User: The target is a DUF4351 domain-containing protein from Oscillatoriaceae.

Target sequence: MPFLSPMEELIQEEAREQGRQEGMVESLLQILQIRFGELPPEVLEAVHGIEEMDILNLLFREAIAIASLAEFQVFLTSVKTSVE

Starting antibody Fv, numbered sequentially along each chain: VH: QVQLVQSGAEVKKPGSSVKVSCKASGGSINDLLISWVRQAPGQGLEWMGWIVSLWGLENYAQKFQGRVIITADESSNTAYMELNSLKSEDTAVYYCAKIVLRYRRDDGSAHFELDIIWGQGTMVTVSS VL: DIVLTQTPLSLPVSLGDQASISCRSSQSLPDTSIFNSLHWYLQKPGQSPKLLIYKTSNRVSGVPDRFSGSGSGTDFTLKISRVEAEDLGVYFCSQIDRSQRFTFGAGTKLELK

The predicted pose of the binder on its target:
């Protein structure tokens, strides 16, 4: 079994991408927790729901710059998360 | 796309109150940050405050603190701005607005594009 | 507390002229995100404001390339290379902070001589 099929290669690539996304989510939550303490379940749920790495990277930059958790929450409300 | 449609023009006496509505379509009001901005005739724009029902958060400009109440009603999908103790200086067009941040990727990096969705405005005239 | 000061307040022009509008911020704007960056709006008579330029120099889709924005720190400029009749109205500079509070300049009325 030395070779992966095209489908097996696709599945492996998707698992790597999922791992990167999950790692960024955990990093973002860790920064917010370090800075602001225990996070409300609603914020945890909202951040876990973000799948796009580009959005997570932009949110990470904002999480460093914000002055309060409320600023992060209102920022999330302004970000368009659905395709129109 | 979210659209914001406001209530019609009003004429009010000094000392009374006005409640302007802003009905959203294309999205739930609960998930929107709705800002209120006014413009006196021939004057500039002045931010009044905002509400985000999802987070139970609101913010008011210091000038209006104590006179303005911003609310949202999920069942009618409508936000409201109530301004109390009206004076002639409160004669203005009142706008609701929402900022939208759309992500965009240029070669190798991503950034947010800014867009702003405005209601059509509501003229409030305060006269004796 | 950020104050945005626009000059001039009235700018009479002939069609085809170049127009230049300045906005000065009381505090340096870092221009590293949408927040605490300088934006430009046009308001035509009887209409809501429309965003033209965001984050100093980025044209909104559909805005003609005769509009350009520039600046850094505290000093920002909007230029119109060749004024057309549809460009007449009031121009505002604005910024939005991370608490999503808006600040606006007083406006510049672009009008025919």
């Amino acid at each position: 079994m030395p070779f992966l099929s095209p489908m097996e290669e696709l599945i492996q690539e998707e698992a790597r991408e999922q791992g990167r996304q999950e790692g960024m989510v955990e990093s973002l939550l860790q920064i917010l927790q370090i800075r602001f303490g225990e996070l409300p379940p609603e914020v945890l749920e909202a951040v876990h729901g973000i799948e796009e790495m580009d959005i997570l990277n932009l949110l990470f930059r904002e999480a460093i710059a914000i002055a309060s958790l409320a600023e992060f929450q209102v920022f999330l409300t302004s970000v368009k998360t659905s395709v129109e | 796309q979210v659209q914001l449609v406001q209530s019609g023009a009003e004429v009010k006496k000094p000392g009374s109150s006005v409640k302007v509505s802003c009905k959203a379509s294309g999205g739930s009001i609960n998930d929107l940050l709705i800002s209120w901005v006014r413009q006196a005739p021939g004057q500039g724009l002045e931010w009044m405050g905002w509400i985000v029902s999802l987070w139970g958060l609101e913010n008011y400009a210091q000038k209006f603190q104590g006179r303005v109440i911003i609310t949202a009603d999920e069942s009618s999908n409508t936000a409201y701005m109530e301004l109390n103790s009206l004076k002639s200086e409160d004669t203005a067009v009142y706008y609701c607005a929402k900022i939208v941040l759309r992500y965009r990727r240029d070669d190798g990096s991503a950034h947010f594009e800014l867009d702003i969705i405005w209601g059509q405005g509501t003229m409030v005239t305060v006269s004796s | 507390d950020i104050v945005l000061t626009q000059t001039p307040l009235s700018l009479p022009v002939s069609l085809g002229d170049q127009a230049s509008i300045s906005c000065r911020s009381s505090q340096s704007l870092p221009d590293t995100s949408i927040f605490n960056s300088l934006h430009w709006y046009l308001q035509k008579p009887g209409q809501s404001p429309k965003l033209l330029i965001y984050k100093t120099s980025n044209r909104v889709s559909g805005v003609p390339d005769r509009f350009s924005g520039s600046g850094s720190g505290t000093d920002f400029t909007l230029k119109i290379s060749r004024v057309e009749a549809e460009d007449l109205g009031v121009y505002f500079c604005s910024q939005i902070d991370r608490s999503q509070r808006f600040t606006f300049g007083a406006g510049t009325k672009l009008e025919l001589k």

All structures and binding outcomes here come from computation rather than measurement.

What happens with light Ser99 to Thr? The serine, in CDR-L3, hydrogen-bonds to target Glu71.

Reply: Predicted affinity decreases, so the starting design remains the reference. Threonine rests against target Glu71 without the hydrogen bond, and light Arg98 loses contact with target Ala65. A side chain branched so near the backbone may sit awkwardly in this loop.

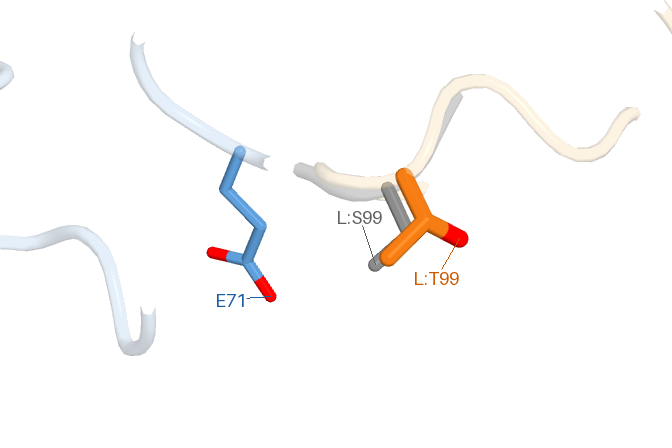
Light Ser99 to Thr beside target Glu71, with the old side chain gray, the new one orange and target residues blue. In every panel, a dashed line is a polar contact in that particular model; a bond that most other predictions lack is treated as absent in the text.

User: What about heavy Asp31 to Tyr, in CDR-H1? The aspartate only grazes target Thr77.

Reply: This is expected to hurt badly. Tyrosine also just grazes target Thr77, so the contacts do not explain the drop, though losing the negative charge might matter.

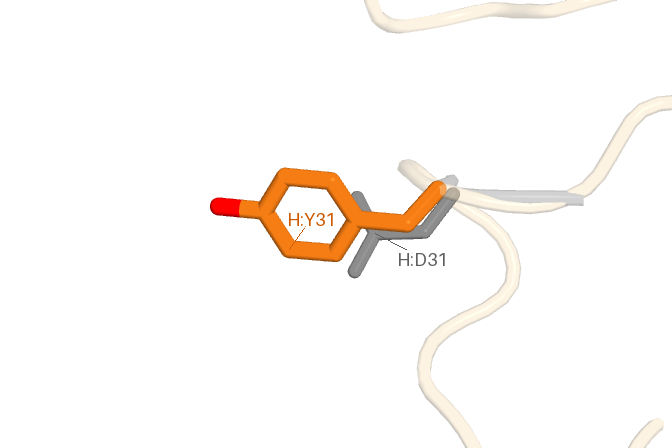
Heavy Asp31 to Tyr, with no target residue close enough to draw.

User: Heavy Ile99, in CDR-H3, brushes target Ser78. How does Ile99 to Val fare?

Reply: Predicted affinity increases, and this variant becomes the reference. Valine makes the same marginal contact, while light Arg98 trades target Ala65 for Glu71. The smaller side chain may act indirectly, by letting the loops settle differently.

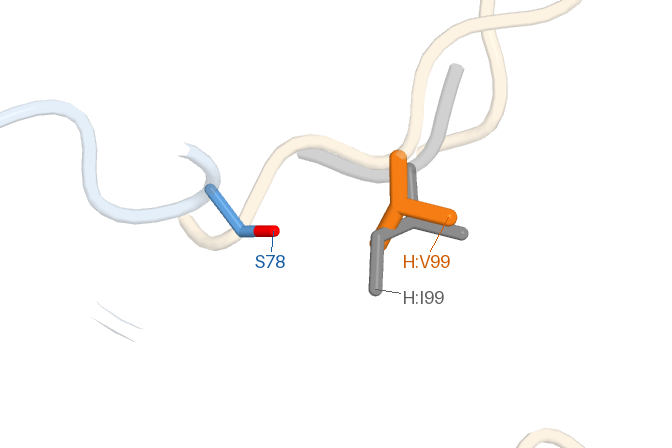
Heavy Ile99 to Val near target Ser78.

User: And light Ser33 to Thr? This CDR-L1 serine hydrogen-bonds to target Glu62.

Reply: Predicted affinity holds about level, and the reference keeps serine. Threonine hardly reaches target Glu62, which suggests that the hydrogen bond contributes little.

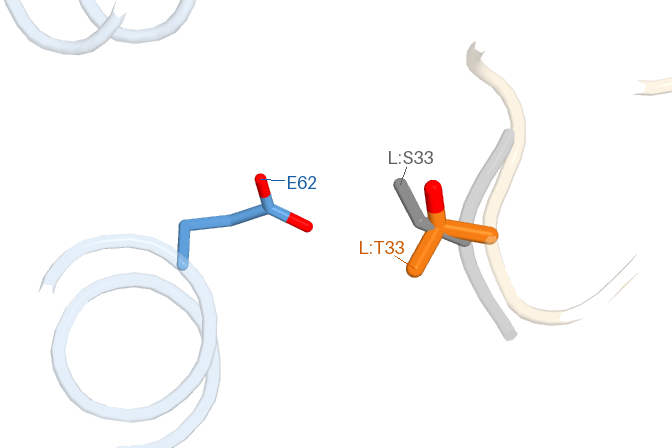
Light Ser33 to Thr near target Glu62.

User: In the reference, light Ser99 only skims target Glu71 and Val74. What does Ser99 to Arg do?

Reply: It is expected to make little difference and is not kept. Arginine lies against target Glu71, but any attraction between their charges may be offset by restraining a long, flexible side chain.

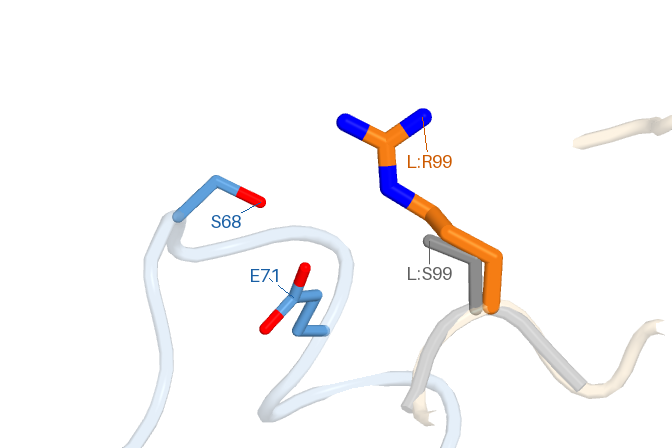
Light Ser99 to Arg with target Ser68 and Glu71.

User: One variant combines heavy Leu33 to Asn, heavy Phe112 to Tyr and light Gln100 to Met. On the target, the leucine touches Val74, the phenylalanine touches Leu58, Phe75 and Val79, and the glutamine touches Val74 and hydrogen-bonds to Ser78. What follows?

Reply: Together they are expected to hurt, so the reference stands. Asparagine hydrogen-bonds to target Thr77 and Ser78, tyrosine keeps the same neighbours, and methionine retains target Val74 but loses the bond to Ser78. That loss, or a hydroxyl in a hydrophobic patch, could be responsible, but no substitution is isolated.

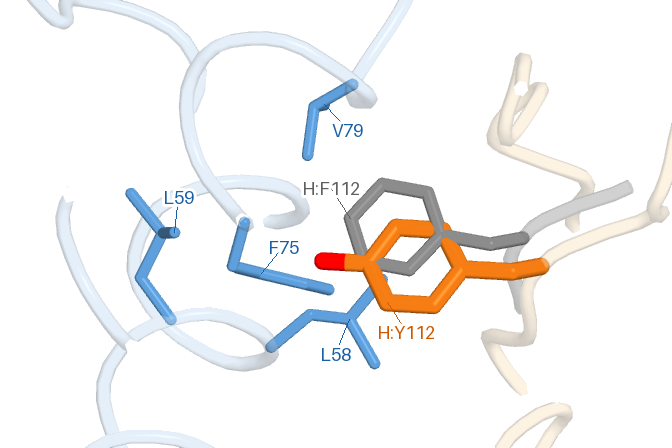
Heavy Phe112 to Tyr among target Leu58, Leu59, Phe75 and Val79.

User: How about heavy Leu101 to Phe, light Arg98 to Tyr and light Ser99 to Arg? The leucine contacts target Phe75, Ser78 and Val79 and pairs its backbone with those of Ser78 and Lys80. The arginine forms a salt bridge with target Glu62 and touches Ile66 and Glu71, while the serine skims target Glu71 and Val74.

Reply: Predicted affinity decreases sharply. Phenylalanine keeps the packing, but the backbone pairing gives way to a hydrogen bond with target Ser82. Tyrosine offers target Glu62 only a hydrogen bond, while the new arginine forms a salt bridge with target Glu71. Since light Ser99 to Arg was neutral alone, the lost pairing and original salt bridge are likelier causes.

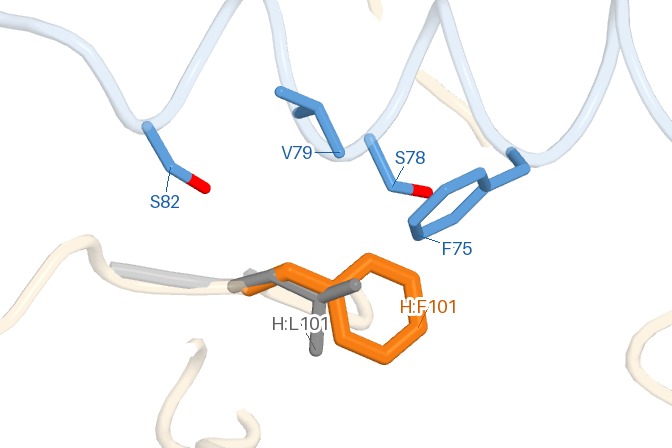
Heavy Leu101 to Phe with target Phe75, Ser78, Val79 and Ser82.

User: Heavy Leu32 has no consistent target contact. What of Leu32 to Ile?

Reply: Expected binding is about the same, and leucine stays. Isoleucine brushes target Thr77, probably too lightly to matter.

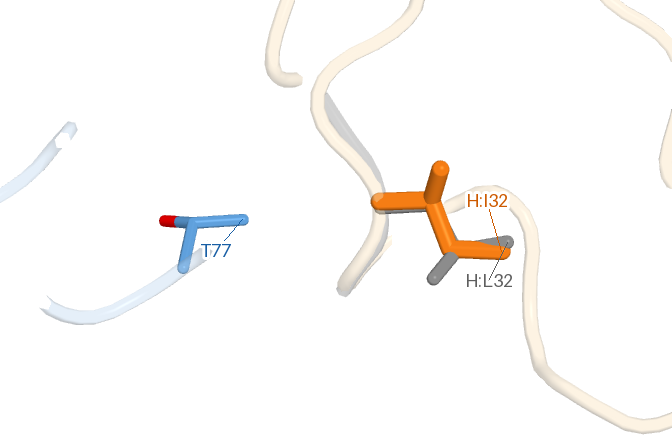
Heavy Leu32 to Ile near target Thr77.

User: Heavy Ala110 sits against target Asp54. What does Ala110 to Tyr bring?

Reply: The substitution is expected to hurt. Tyrosine reaches target Asp54, Asn57 and Leu58 and hydrogen-bonds to Asn57, so lost contacts are not the explanation. Accommodating the large ring may cost more than it returns.

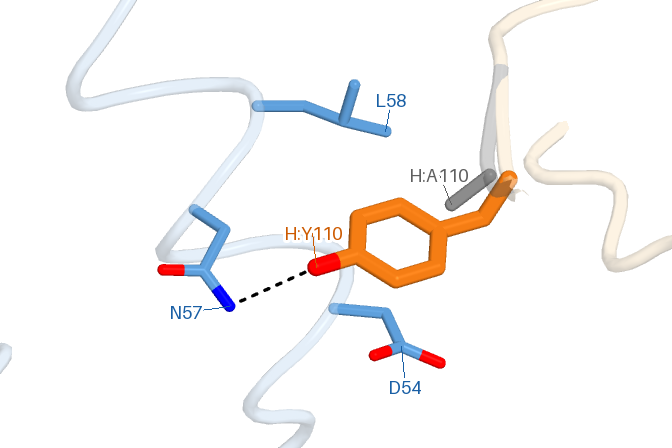
Heavy Ala110 to Tyr with target Asp54, Asn57 and Leu58.

User: And heavy Leu33 to His, where leucine touches target Val74?

Reply: Predicted affinity is essentially unchanged, and the reference stands. Histidine keeps target Val74 and hydrogen-bonds to Thr77 and Ser78. Heavy Lys98 loses its bond to the target Thr77 backbone, perhaps cancelling the gain.

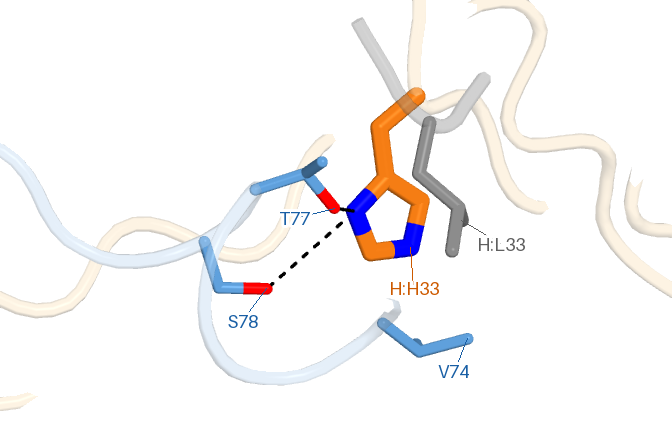
Heavy Leu33 to His with target Val74, Thr77 and Ser78.

User: Consider heavy Leu101 to Arg, light Arg98 to Tyr and light Ser99 to Thr. The old residues respectively pair with target Ser78 and Lys80, form a salt bridge with target Glu62, and skim target Glu71 and Val74.

Reply: A large decrease in predicted affinity follows. The complex cannot be modelled reliably, so the new contacts are unknown. A charge beside hydrophobic target Phe75 and Val79 is a plausible liability, but either light substitution could share the blame.

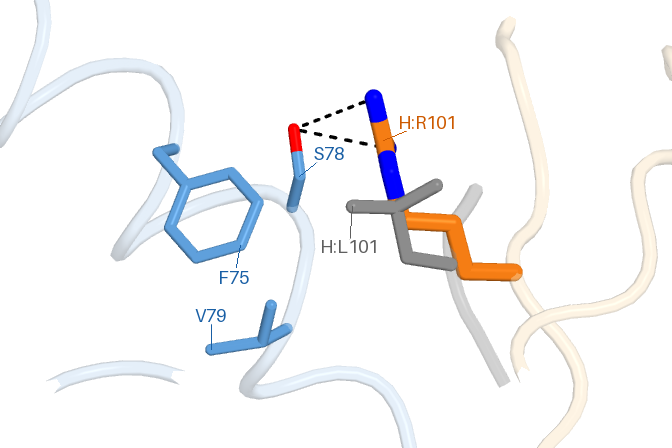
Heavy Leu101 to Arg with target Phe75, Ser78 and Val79.

User: What about heavy Ala110 to Pro, at the contact with target Asp54?

Reply: It is expected neither to help nor to hurt, and alanine stays. Proline preserves that contact. Taken with the tyrosine variant, this suggests that the position suits compact residues.

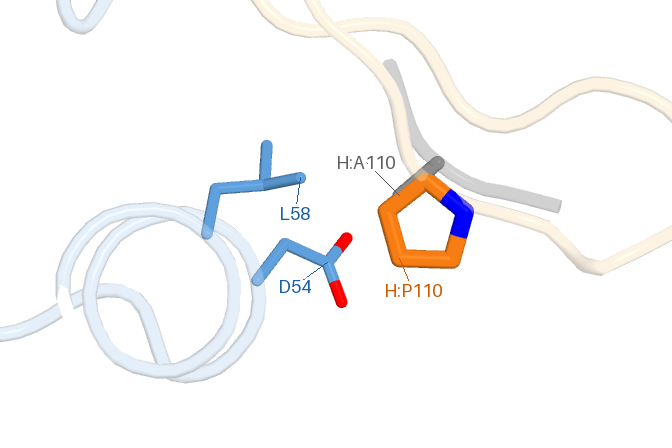
Heavy Ala110 to Pro near target Asp54 and Leu58.

User: Light Gln100 touches target Val74 and hydrogen-bonds to Ser78. How does Gln100 to His compare?

Reply: Predicted affinity scarcely moves, so glutamine remains. Histidine keeps both interactions and also touches target Phe75, apparently filling the same polar role.

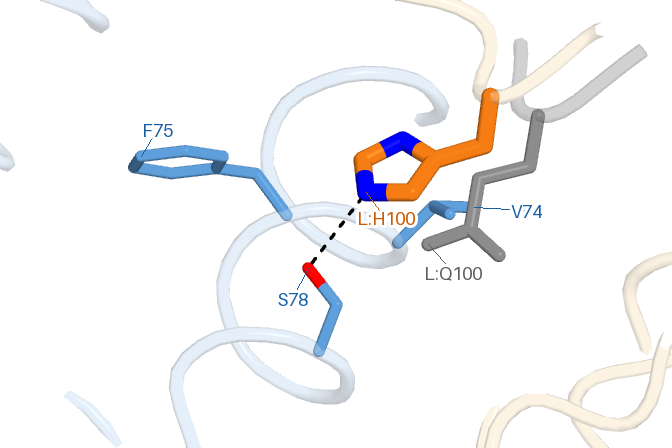
Light Gln100 to His with target Val74, Phe75 and Ser78.

User: Another variant combines heavy Leu33 to Asn, heavy Ser109 to Lys and light Ser99 to Ala. The leucine touches target Val74, the heavy serine has no lasting target contact, and the light serine skims target Glu71 and Val74. What happens?

Reply: The combination is expected to help and becomes the reference. Asparagine hydrogen-bonds to target Thr77 and Ser78, lysine finds no stable partner, and alanine rests against target Glu71. Elsewhere, heavy Asp31 gains a salt bridge with target Lys80, heavy Tyr103 a hydrogen bond to target Glu52, and heavy Val52 a contact with target Val74. Some contacts disappear, including that of heavy Phe112 with target Phe75.

An amide plausibly suits the target's neighbouring hydroxyls, but the same asparagine appeared in a losing combination, so the credit belongs to the set.

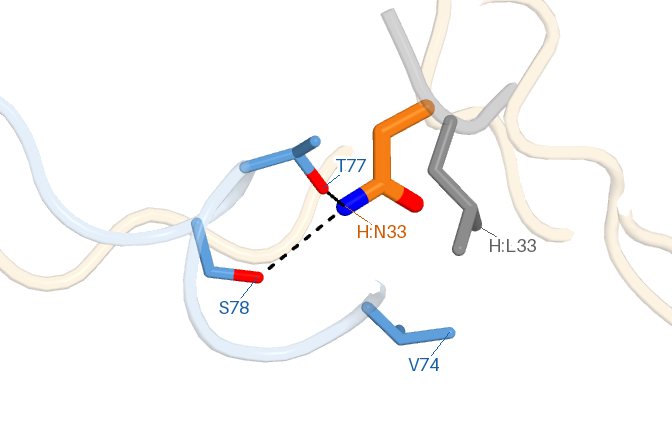
Heavy Leu33 to Asn with target Val74, Thr77 and Ser78.

User: Light Thr32 makes no regular contact with the target. What does Thr32 to Ser do?

Reply: Predicted affinity stays similar, and threonine is retained. Serine does not engage the target either, so the methyl group seems unimportant.

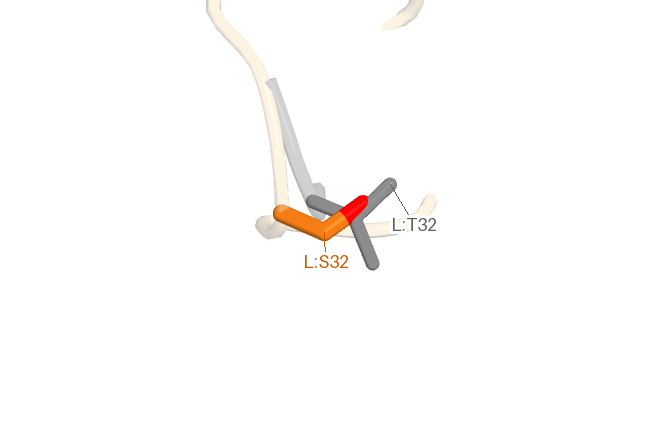
Light Thr32 to Ser, with no target residue near enough to draw.

User: And heavy Ser53 to Ala, in CDR-H2? This serine also lacks a stable target contact.

Reply: No real change is expected, and the reference stands. Alanine likewise has no partner. The salt bridge from heavy Asp31 to target Lys80 and the contact of heavy Trp55 with target Leu76 both vanish, suggesting that neither is essential.

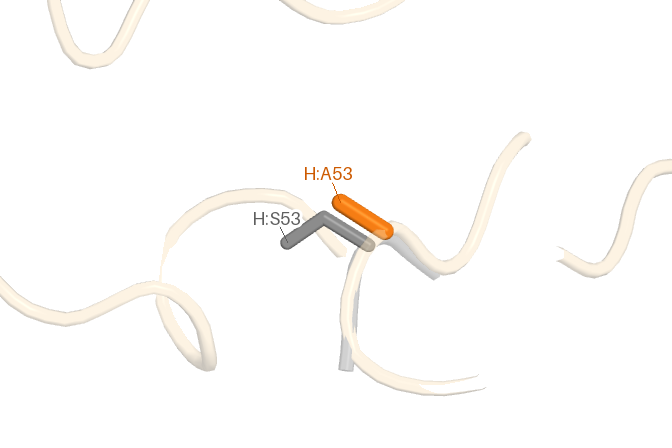
Heavy Ser53 to Ala, with no target residue within drawing range.

User: Which design comes out best, and what does this target want from a binder?

Reply: The best carries heavy Leu33 to Asn, heavy Ile99 to Val, heavy Ser109 to Lys and light Ser99 to Ala. Its predicted affinity is far above that of the start, and its interface is modelled with confidence.

Final sequence: VH: QVQLVQSGAEVKKPGSSVKVSCKASGGSINDLNISWVRQAPGQGLEWMGWIVSLWGLENYAQKFQGRVIITADESSNTAYMELNSLKSEDTAVYYCAKVVLRYRRDDGKAHFELDIIWGQGTMVTVSS VL: DIVLTQTPLSLPVSLGDQASISCRSSQSLPDTSIFNSLHWYLQKPGQSPKLLIYKTSNRVSGVPDRFSGSGSGTDFTLKISRVEAEDLGVYFCSQIDRAQRFTFGAGTKLELK

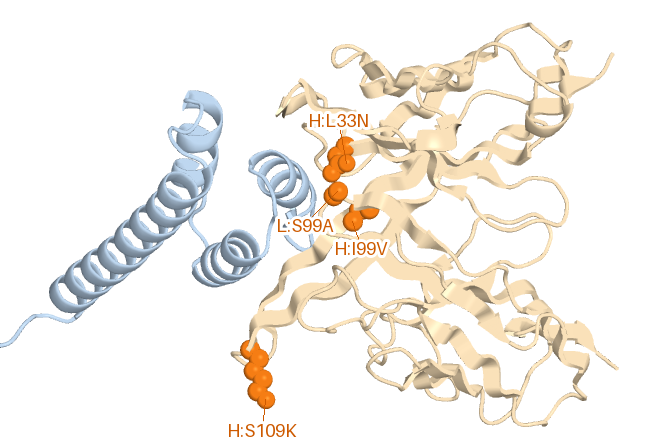
The whole final complex, with the target pale blue, the binder pale orange and side chains that differ from the start as orange spheres.

The predictions favor a CDR-H3 whose backbone pairs with target Ser78, Lys80 and Ser82 through heavy Leu101 and Tyr103. Hydrophobic side chains accompany it: heavy Leu101 on target Phe75, and heavy Phe112 on target Ile55 and Leu58. Heavy Trp50, Val52, Trp55 and Leu57 cover the target helix from Ala70 to Thr77, though none was varied. Positive charges meet acidic ones, with heavy Arg105 at target Asp54 and light Arg98 at target Glu62.

Around target Thr77 and Ser78, the favored design places hydrogen-bonding side chains at heavy 33 and light 100, with the smaller valine at heavy 99, the only substitution predicted to help alone. The predictions also favor keeping heavy 110 compact and avoiding tyrosine at heavy 31 and threonine at light 99. Less certainly, because these changed only in combinations, they favor leaving heavy Leu101, heavy Phe112 and light Arg98 intact.